Mutating a Minibinder Against an Acyl-CoA Thioesterase

The target was an acyl-CoA thioesterase from Hoeflea sp., possibly one domain of the full protein. Enzymes of this family split acyl-CoA into a free fatty acid and coenzyme A. The binder was a minibinder of 69 residues.

Target sequence: MITSAAPTFEHPIAITPSDIDDMGHVNNAVYLRWVQETVVDYWQHISPVDAQEELLWVALKHEITYRVPLFLDDKVDALVTATGTRGSRASFSTNFRRGEDIATEVRSSWCCVDAVTRRPRRITHDIARRFLPS
Starting binder sequence: GPPSLEELFKKYGLNVKERTREVDPDGRVIRQTFEIENPEALLKFLSKYYNNFLFFLFDLFLDDFFRRR

Predicted structure:
Amino acid sequence: MITSAAPTFEHPIAITPSDIDDMGHVNNAVYLRWVQETVVDYWQHISPVDAQEELLWVALKHEITYRVPLFLDDKVDALVTATGTRGSRASFSTNFRRGEDIATEVRSSWCCVDAVTRRPRRITHDIARRFLPS
Amino acid sequence: GPPSLEELFKKYGLNVKERTREVDPDGRVIRQTFEIENPEALLKFLSKYYNNFLFFLFDLFLDDFFRRR
Repeated sequence: MITSAAPTFEHPIAITPSDIDDMGHVNNAVYLRWVQETVVDYWQHISPVDAQEELLWVALKHEITYRVPLFLDDKVDALVTATGTRGSRASFSTNFRRGEDIATEVRSSWCCVDAVTRRPRRITHDIARRFLPS
Repeated sequence: GPPSLEELFKKYGLNVKERTREVDPDGRVIRQTFEIENPEALLKFLSKYYNNFLFFLFDLFLDDFFRRR
């Protein structure tokens, strides 16, 4: 169990016209795609190359809270933090920020998978501490 | 011939379910939860199909929830 504050990783978000729905704002489904990209970028940032070759991450659950809509011209980044690990599972909190305001919050559950066998792999202490250095 | 991805997904019970949906008084969606319906089935599928991609399962299923008609 992780008990200390985890660092926040910042990932830039590029909003394109295809992300905008008929209502004139970012389609709600787009946030799930952005979460995937953010978590993968975070993993690649903190992991050694051999771990990147051995492990993959598969999303299992997302809880999305929509506070305010985002629009094509908005400057947005994603702020992701690992919130815990258990067995082969890890949890992440991803916030989509416009300026100083959080527009959308996503809490996610993921499974760590062996890249070759495609079977779940237990998240070792060495891996877990890369998300949550104490 | 070999089964399609859609047929394999049905065979292994690979679905995304909207578990919760919360709306404000104006009818705007303010919170949703999406979850793989059977995580153990997903893991069994992944262990059997070594050449299949793992990364955006939600994108495959969720387009129908959010797609404009």

The target site had three parts: a helix face (N28 to Q36), a strand running from L56 to Y66, and a border formed by C111, V113, R118 and P120. In the starting model, strand 2 of the binder lay along the target strand. Binder I30, Q32, F34 and I36 made backbone-to-backbone hydrogen bonds with target Y66, I64, H62 and L60. Binder helix 3 covered the target helix, and helix 2 sat near R118 and P120.

All structures and outcomes here were computed from models and interface scores; nothing was measured in the laboratory. Each variant was compared with the parent sequence, meaning the best design up to that point.

1. The first variant carried I30L, F34N, E35L and R68N. What this set did to predicted binding was weaken it, by a large margin, and the parent sequence stayed. F34 had rested on target I64 and E35 on target K61, while R68 had no steady contact. The variant gave no reliable pose, so its new contacts cannot be read. Swapping a greasy F34 for polar asparagine, and removing a negative charge beside a lysine, may both have hurt, but the four mutations were not separated.

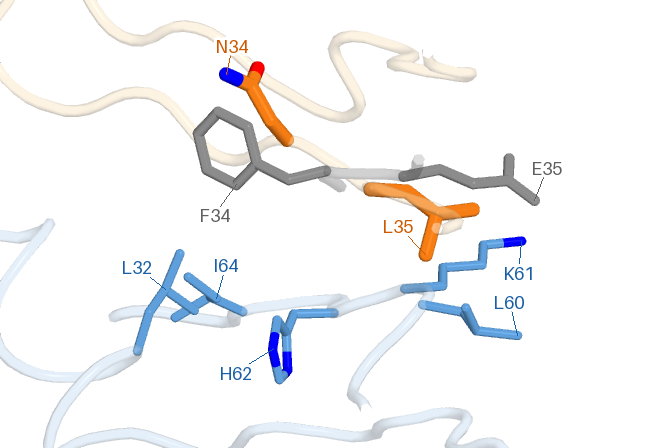
F34N and E35L, with the variant laid onto the earlier design's pose: old side chains gray, new ones orange, and target L32, L60, K61, H62 and I64 blue. The close-ups each come from a single predicted structure, whose polar contacts are dashed; the text goes by what most predictions agree on, which may be fewer bonds.

2. The next variant was L46I, in helix 2. So, the variant versus the parent sequence: they were predicted to bind about the same, and L46 was kept. L46 had touched target R118. I46 touched R118 and V58, and its backbone hydrogen-bonded to R118. Leucine and isoleucine are alike in size and greasiness, which probably explains the small effect; the added contacts brought no predicted gain.

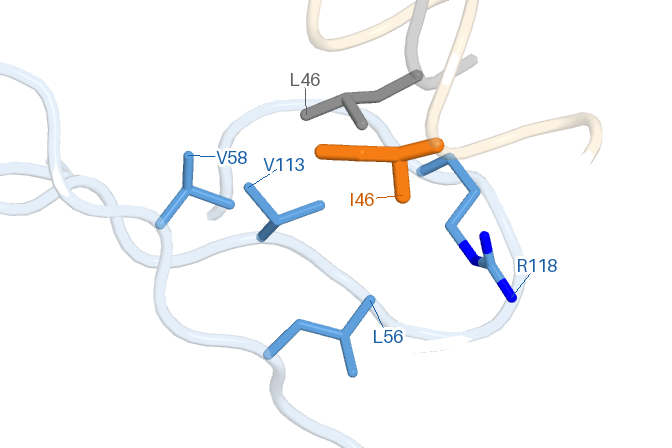
L46I, with target L56, V58, V113 and R118.

3. This variant combined I30T, S47A and Y50P. Its predicted binding surpassed that of the parent sequence, and all three mutations were carried forward. T30 kept the backbone pairing with target Y66. A47 and P50 now rested on R118, where S47 and Y50 had made only slight contact, and the backbone of P50 hydrogen-bonded to it. The pose also shifted, and binder R31 formed a salt bridge with target E63, a favorable pairing of opposite charges. Which mutation mattered most is unknown.

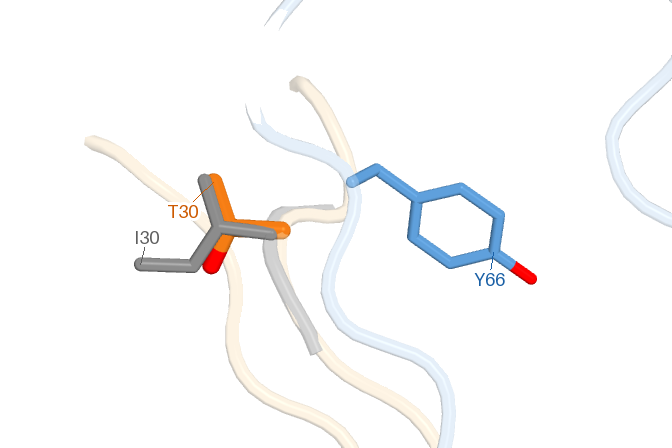
I30T, with target Y66.

4. D59Y, in helix 3, was tried alone. With this mutation, the binder was expected to hold the target about as strongly as before, so D59 stayed. In the new parent sequence, D59 had no steady contact. Y59 lay against target R33, while neighboring F58 gained A59 and H62 as L57 and F61 lost their contacts with V58, A59 and L60. The gains and losses may roughly have cancelled.

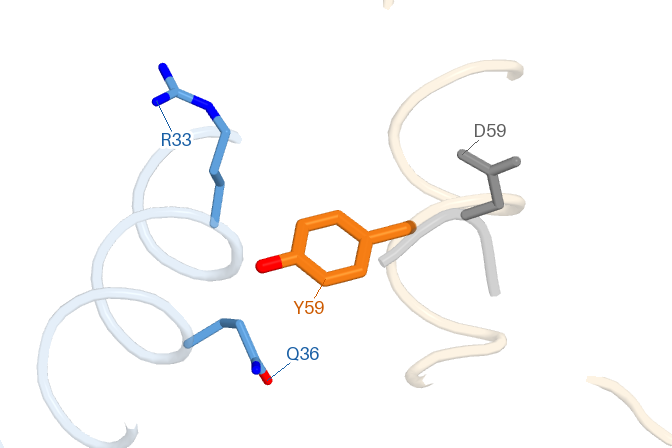
D59Y, with target R33 and Q36.

5. The variant was A47E, in helix 2. Its predicted affinity was matched to that of the parent sequence, and A47 was kept. A47 had rested on target R118; E47 turned to R119 instead and formed a salt bridge with it. Elsewhere, L62 lost its contact with A29. An opposite charge found a partner here, yet it replaced an existing contact, which may be why the model showed no net benefit.

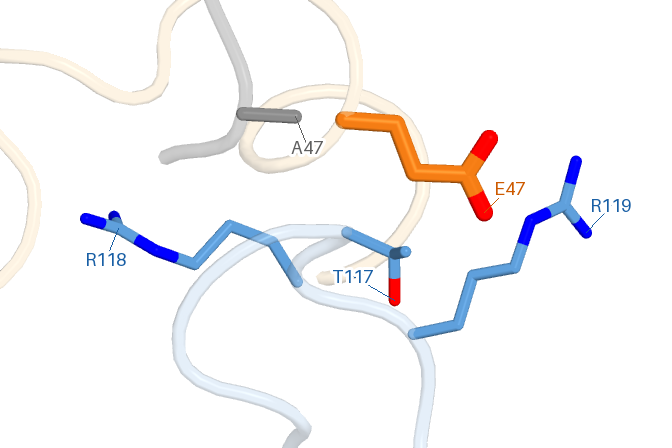
A47E, with target T117, R118 and R119.

6. I36V, in strand 2, was tried next. Predicted binding to the target held steady, and I36 remained. Both side chains rested on target L60, and both residues kept the backbone pairing with it. Valine is slightly smaller but equally nonpolar, so a small effect is reasonable. Helix 3 rearranged as well, with F58 gaining A59 and H62 while L57 and F61 lost contacts.

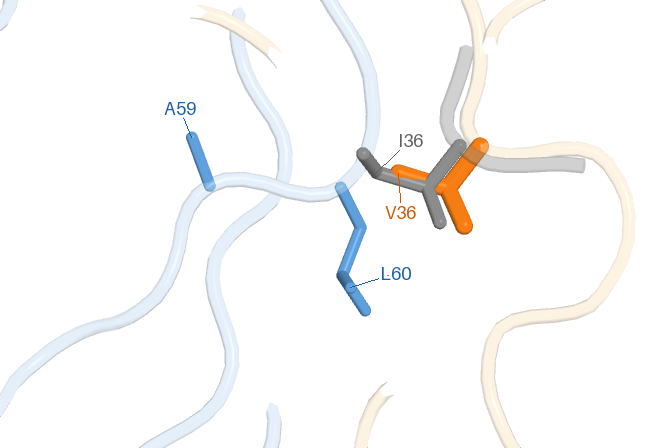
I36V, with target A59 and L60.

7. This variant carried R28I, F34W, P50D and L57I. What the set did to predicted binding was weaken it, and none was kept. I28 lost the hydrogen bond that the R28 side chain had made to the backbone of target Y66. W34 kept its backbone pairing with H62 but moved its side chain from I64 to L32. D50 lost the backbone hydrogen bond to R118, and I57 lost V58. Several lost contacts fit the decline, though none can be singled out.

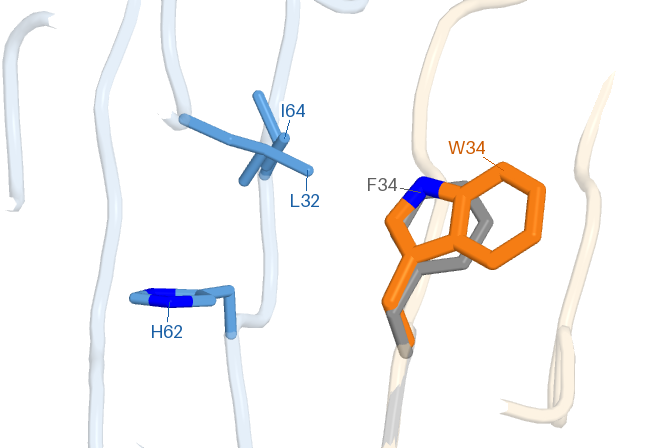
F34W, with target L32, H62 and I64.

8. L43F, in helix 2, was tested alone. So, the variant versus the parent sequence: it was predicted to bind tighter, and F43 was carried forward. L43 had touched only target P120. The larger F43 reached C111 and V113 as well. Its extra nonpolar surface probably suited this mostly greasy patch. In helix 3, F58 also gained A59, L60 and H62, while L57 and F61 lost contacts.

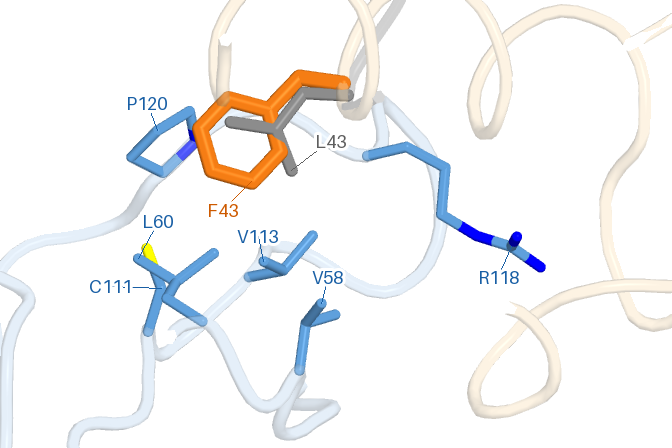
L43F, with target V58, L60, C111, V113, R118 and P120.

9. The variant joined L46I, N51E and L54P. Its predicted binding resembled that of the parent sequence, so none was adopted. I46 kept its contact with target R118 but lost the backbone hydrogen bond. Positions 51 and 54 had no steady contact before or after. The pose shifted: R31 gained a hydrogen bond to T65, and F61 took up A59 and L60 as F58 let go of A59, L60 and H62. The contacts do not show why these changes balanced.

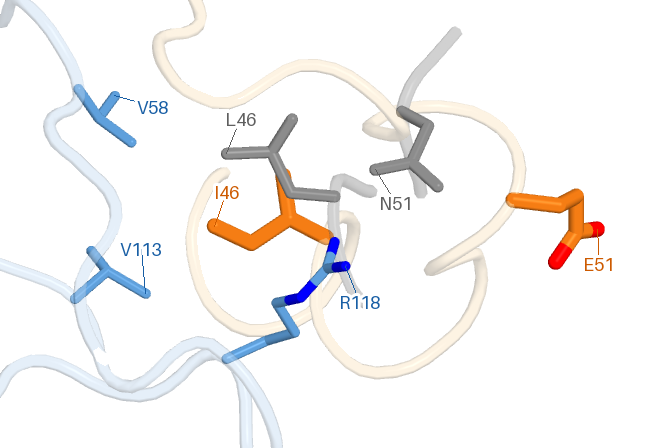
L46I and N51E, with target V58, V113 and R118.

10. Four mutations came together: F34L, F43M, L54P and D59Y. Edited this way, the binder was expected to hold the target more strongly, and all four were carried forward. L34 kept the backbone pairing with target H62 but gave up I64. M43 still touched C111 and P120, though not V113. P54 gained V58, and Y59 lay on A29, where D59 had been against R33. Nearby, F55 reached L32, N51 reached L56, and the backbone of Y49 hydrogen-bonded to R118. The added contacts may explain the gain, but it belongs to the set as a whole.

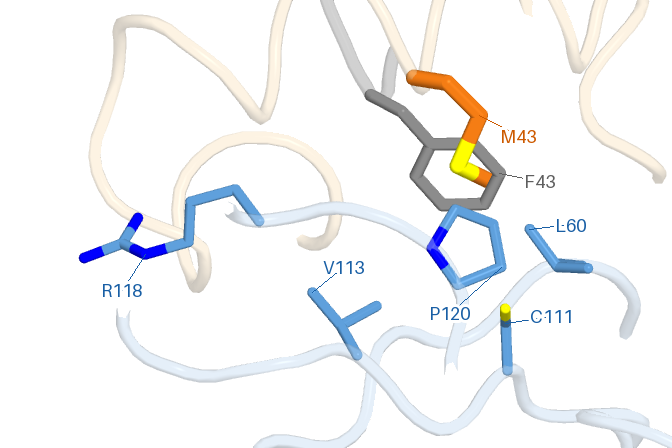
F43M, with target L60, C111, V113, R118 and P120.

11. The variant was P39E, at helix 2. Its predicted affinity increased relative to the parent sequence, and E39 was carried forward. P39 had made no steady contact. E39 rested on target L60 and formed a salt bridge with R89, so a negative charge now met a positive one that the binder had left unpaired. In addition, the N51 side chain hydrogen-bonded to the backbone of W57, and Y59 reached V30. With one mutation made, the predicted gain can be assigned to it.

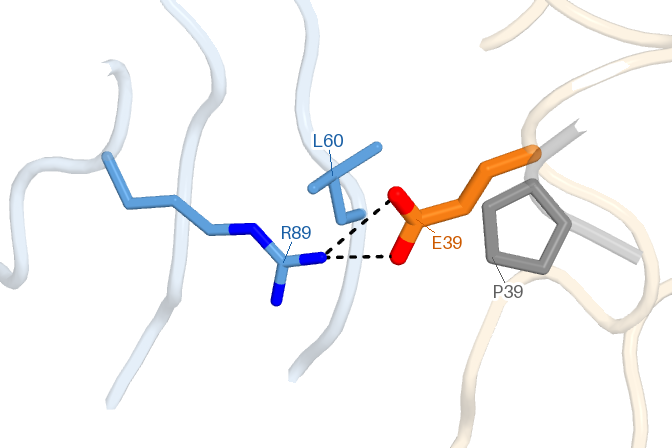
P39E, with target L60 and R89.

12. L46I, N51E, L62A and F66Y were tried together. Predicted binding to the target dropped sharply, and the parent sequence stayed. A62 kept target A29 but lost L32, as expected of a much shorter side chain. Y66 kept N28 but lost target Y66. E51 lost both L56 and the hydrogen bond to the backbone of W57, and I46 lost its backbone hydrogen bond to R118. The losses were spread over four positions, so the blame is shared.

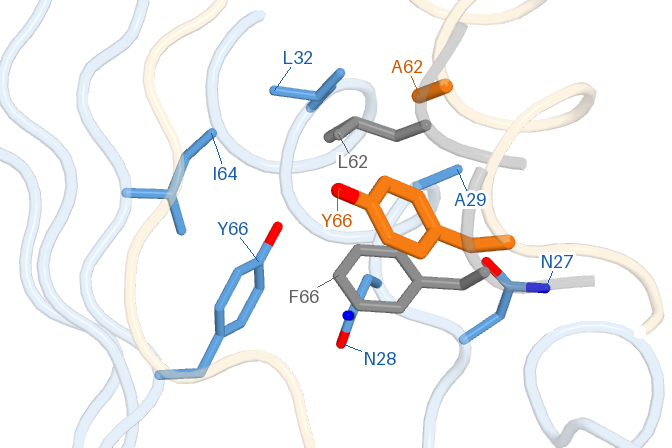
L62A and F66Y, with target N27, N28, A29, L32, I64 and Y66.

13. This variant held R31N, L34Y, F55W and F66N. What the set did to predicted binding was weaken it greatly, and none was kept. R31 had paired with target E63, though it also sat near the like-charged R107; N31 made hydrogen bonds to I64 and T65 but no salt bridge. Y34 gained I64. W55 left L32, R33 and Q36 for L56, W57 and V58, and N66 lost most of the nonpolar contact made by F66. Losing a charge pair and an aromatic anchor may have outweighed the new contacts.

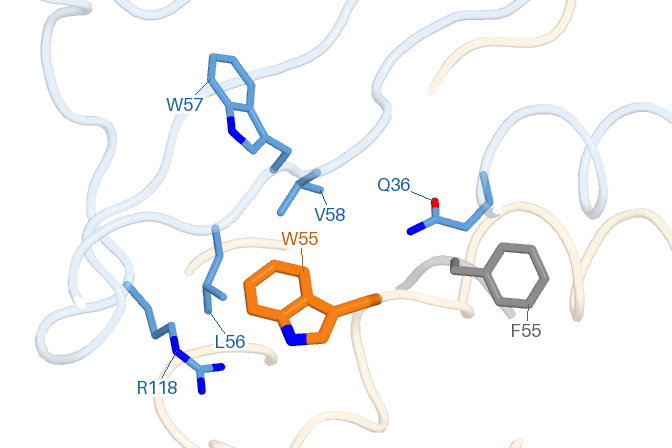
F55W, with the old binder laid onto the new pose, and target Q36, L56, W57, V58 and R118.

14. The variant combined L46I, Y49H and F66Y. So, the variant versus the parent sequence: it was predicted to bind weaker, and no mutation was adopted. H49 lost the backbone hydrogen bond to target R118, and so did I46, although the backbone of P50 gained one. Y66 again lost target Y66, and N51 lost L56 and W57. The added hydroxyl on Y66 may fit a nonpolar contact less well, but the three effects were not separated.

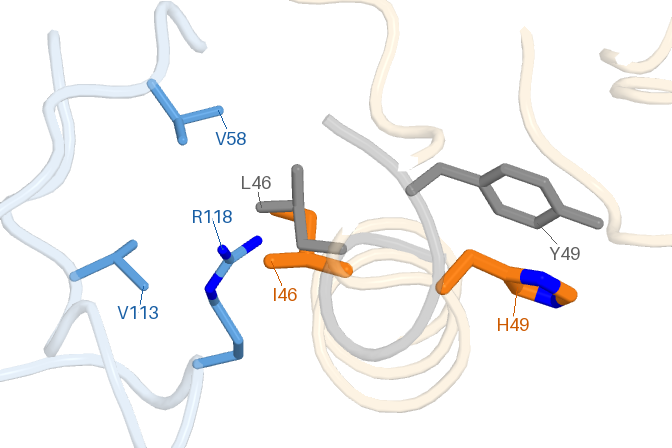
L46I and Y49H, with target V58, V113 and R118.

15. I36T, L46V and F55L were tested as a set. Predicted binding trailed that of the parent sequence by a wide margin, so all three were dropped. T36 and V46 kept their listed contacts with target L60, V58 and R118. L55, however, had no steady contact, whereas F55 had covered L32, R33 and Q36. The loss of that broad aromatic surface is the clearest likely cause, though N51 also lost its contacts with L56 and W57.

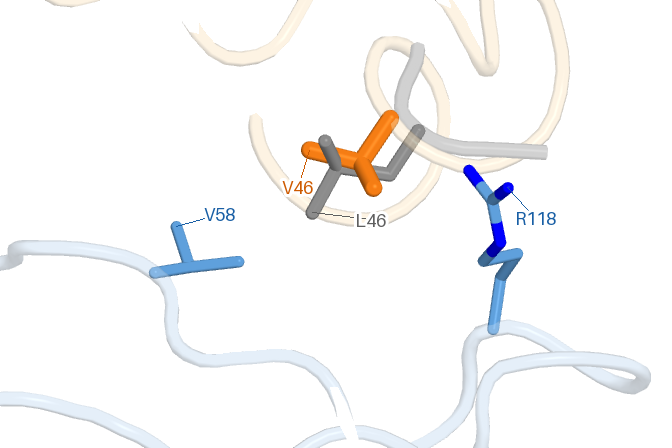
L46V, with target V58 and R118.

16. The variant carried L34I, E39H, M43I and F58I. Edited this way, the binder was expected to hold the target far less strongly, and the parent sequence stayed. I34 kept its backbone pairing with target H62, and H39 kept L60 and a hydrogen bond to R89 but not the salt bridge. I43 lost firm contact with C111, V113 and P120. I58 lost all of its steady contacts, where F58 had spanned L32, A59, L60, K61 and H62. Less nonpolar coverage probably contributed, but the shares are unknown.

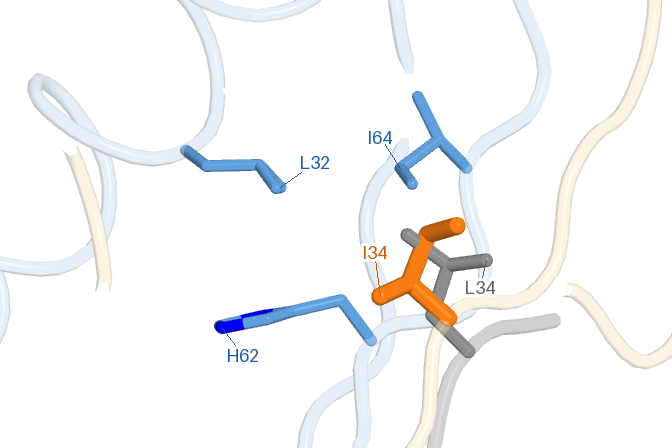
L34I, with target L32, H62 and I64.

The overall best was therefore the variant from paragraph 11, predicted to bind far better than the starting design.

Final binder sequence: GPPSLEELFKKYGLNVKERTREVDPDGRVTRQTLEIENEEALMKFLAKYPNNFPFFLFYLFLDDFFRRR

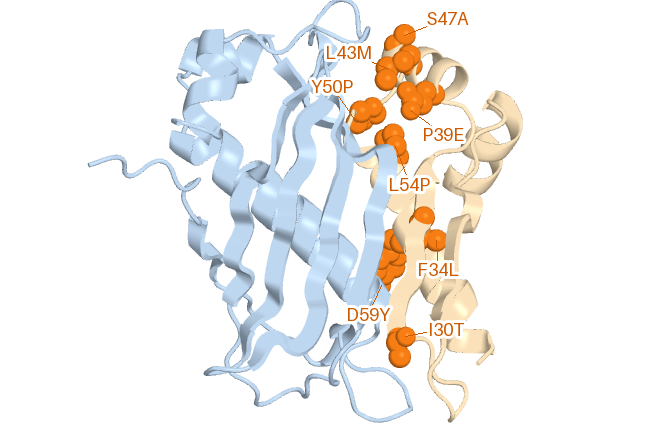
The whole final complex, with the target pale blue, the binder pale orange, and side chains that differ from the start shown as orange spheres.

What this target wants from a binder, as far as the predictions go, begins with a strand paired to target residues L60 to Y66. Positions 30, 32, 34 and 36 supply that backbone pairing. Position 36 tolerated valine; at 34, leucine was the only replacement in a successful set, while asparagine, tryptophan, tyrosine and isoleucine all appeared in losing ones.

Charge should be matched to the target. The predictions favor a glutamate at 39 facing R89, the best-isolated lesson along with a larger nonpolar side chain at 43 near C111, V113 and P120. Phenylalanine helped there alone, and methionine served within a winning set. R31 facing E63 also looks worth keeping. A new salt bridge is no guarantee, however, as A47E showed.

On helix 3, the models favor broad nonpolar side chains at 55, 58, 62 and 66, against the target helix and the neighboring strand. Sets that trimmed them or made them more polar lost, though always in company with other mutations. Tyrosine at 59 was neutral alone and later part of a winning set. Near R118, backbone hydrogen bonds from 46 and 49 accompany the best design, and L46I alone was neutral. The main things to avoid are shrinking the aromatic contacts, discarding matched charges, and crediting one mutation with the result of a group.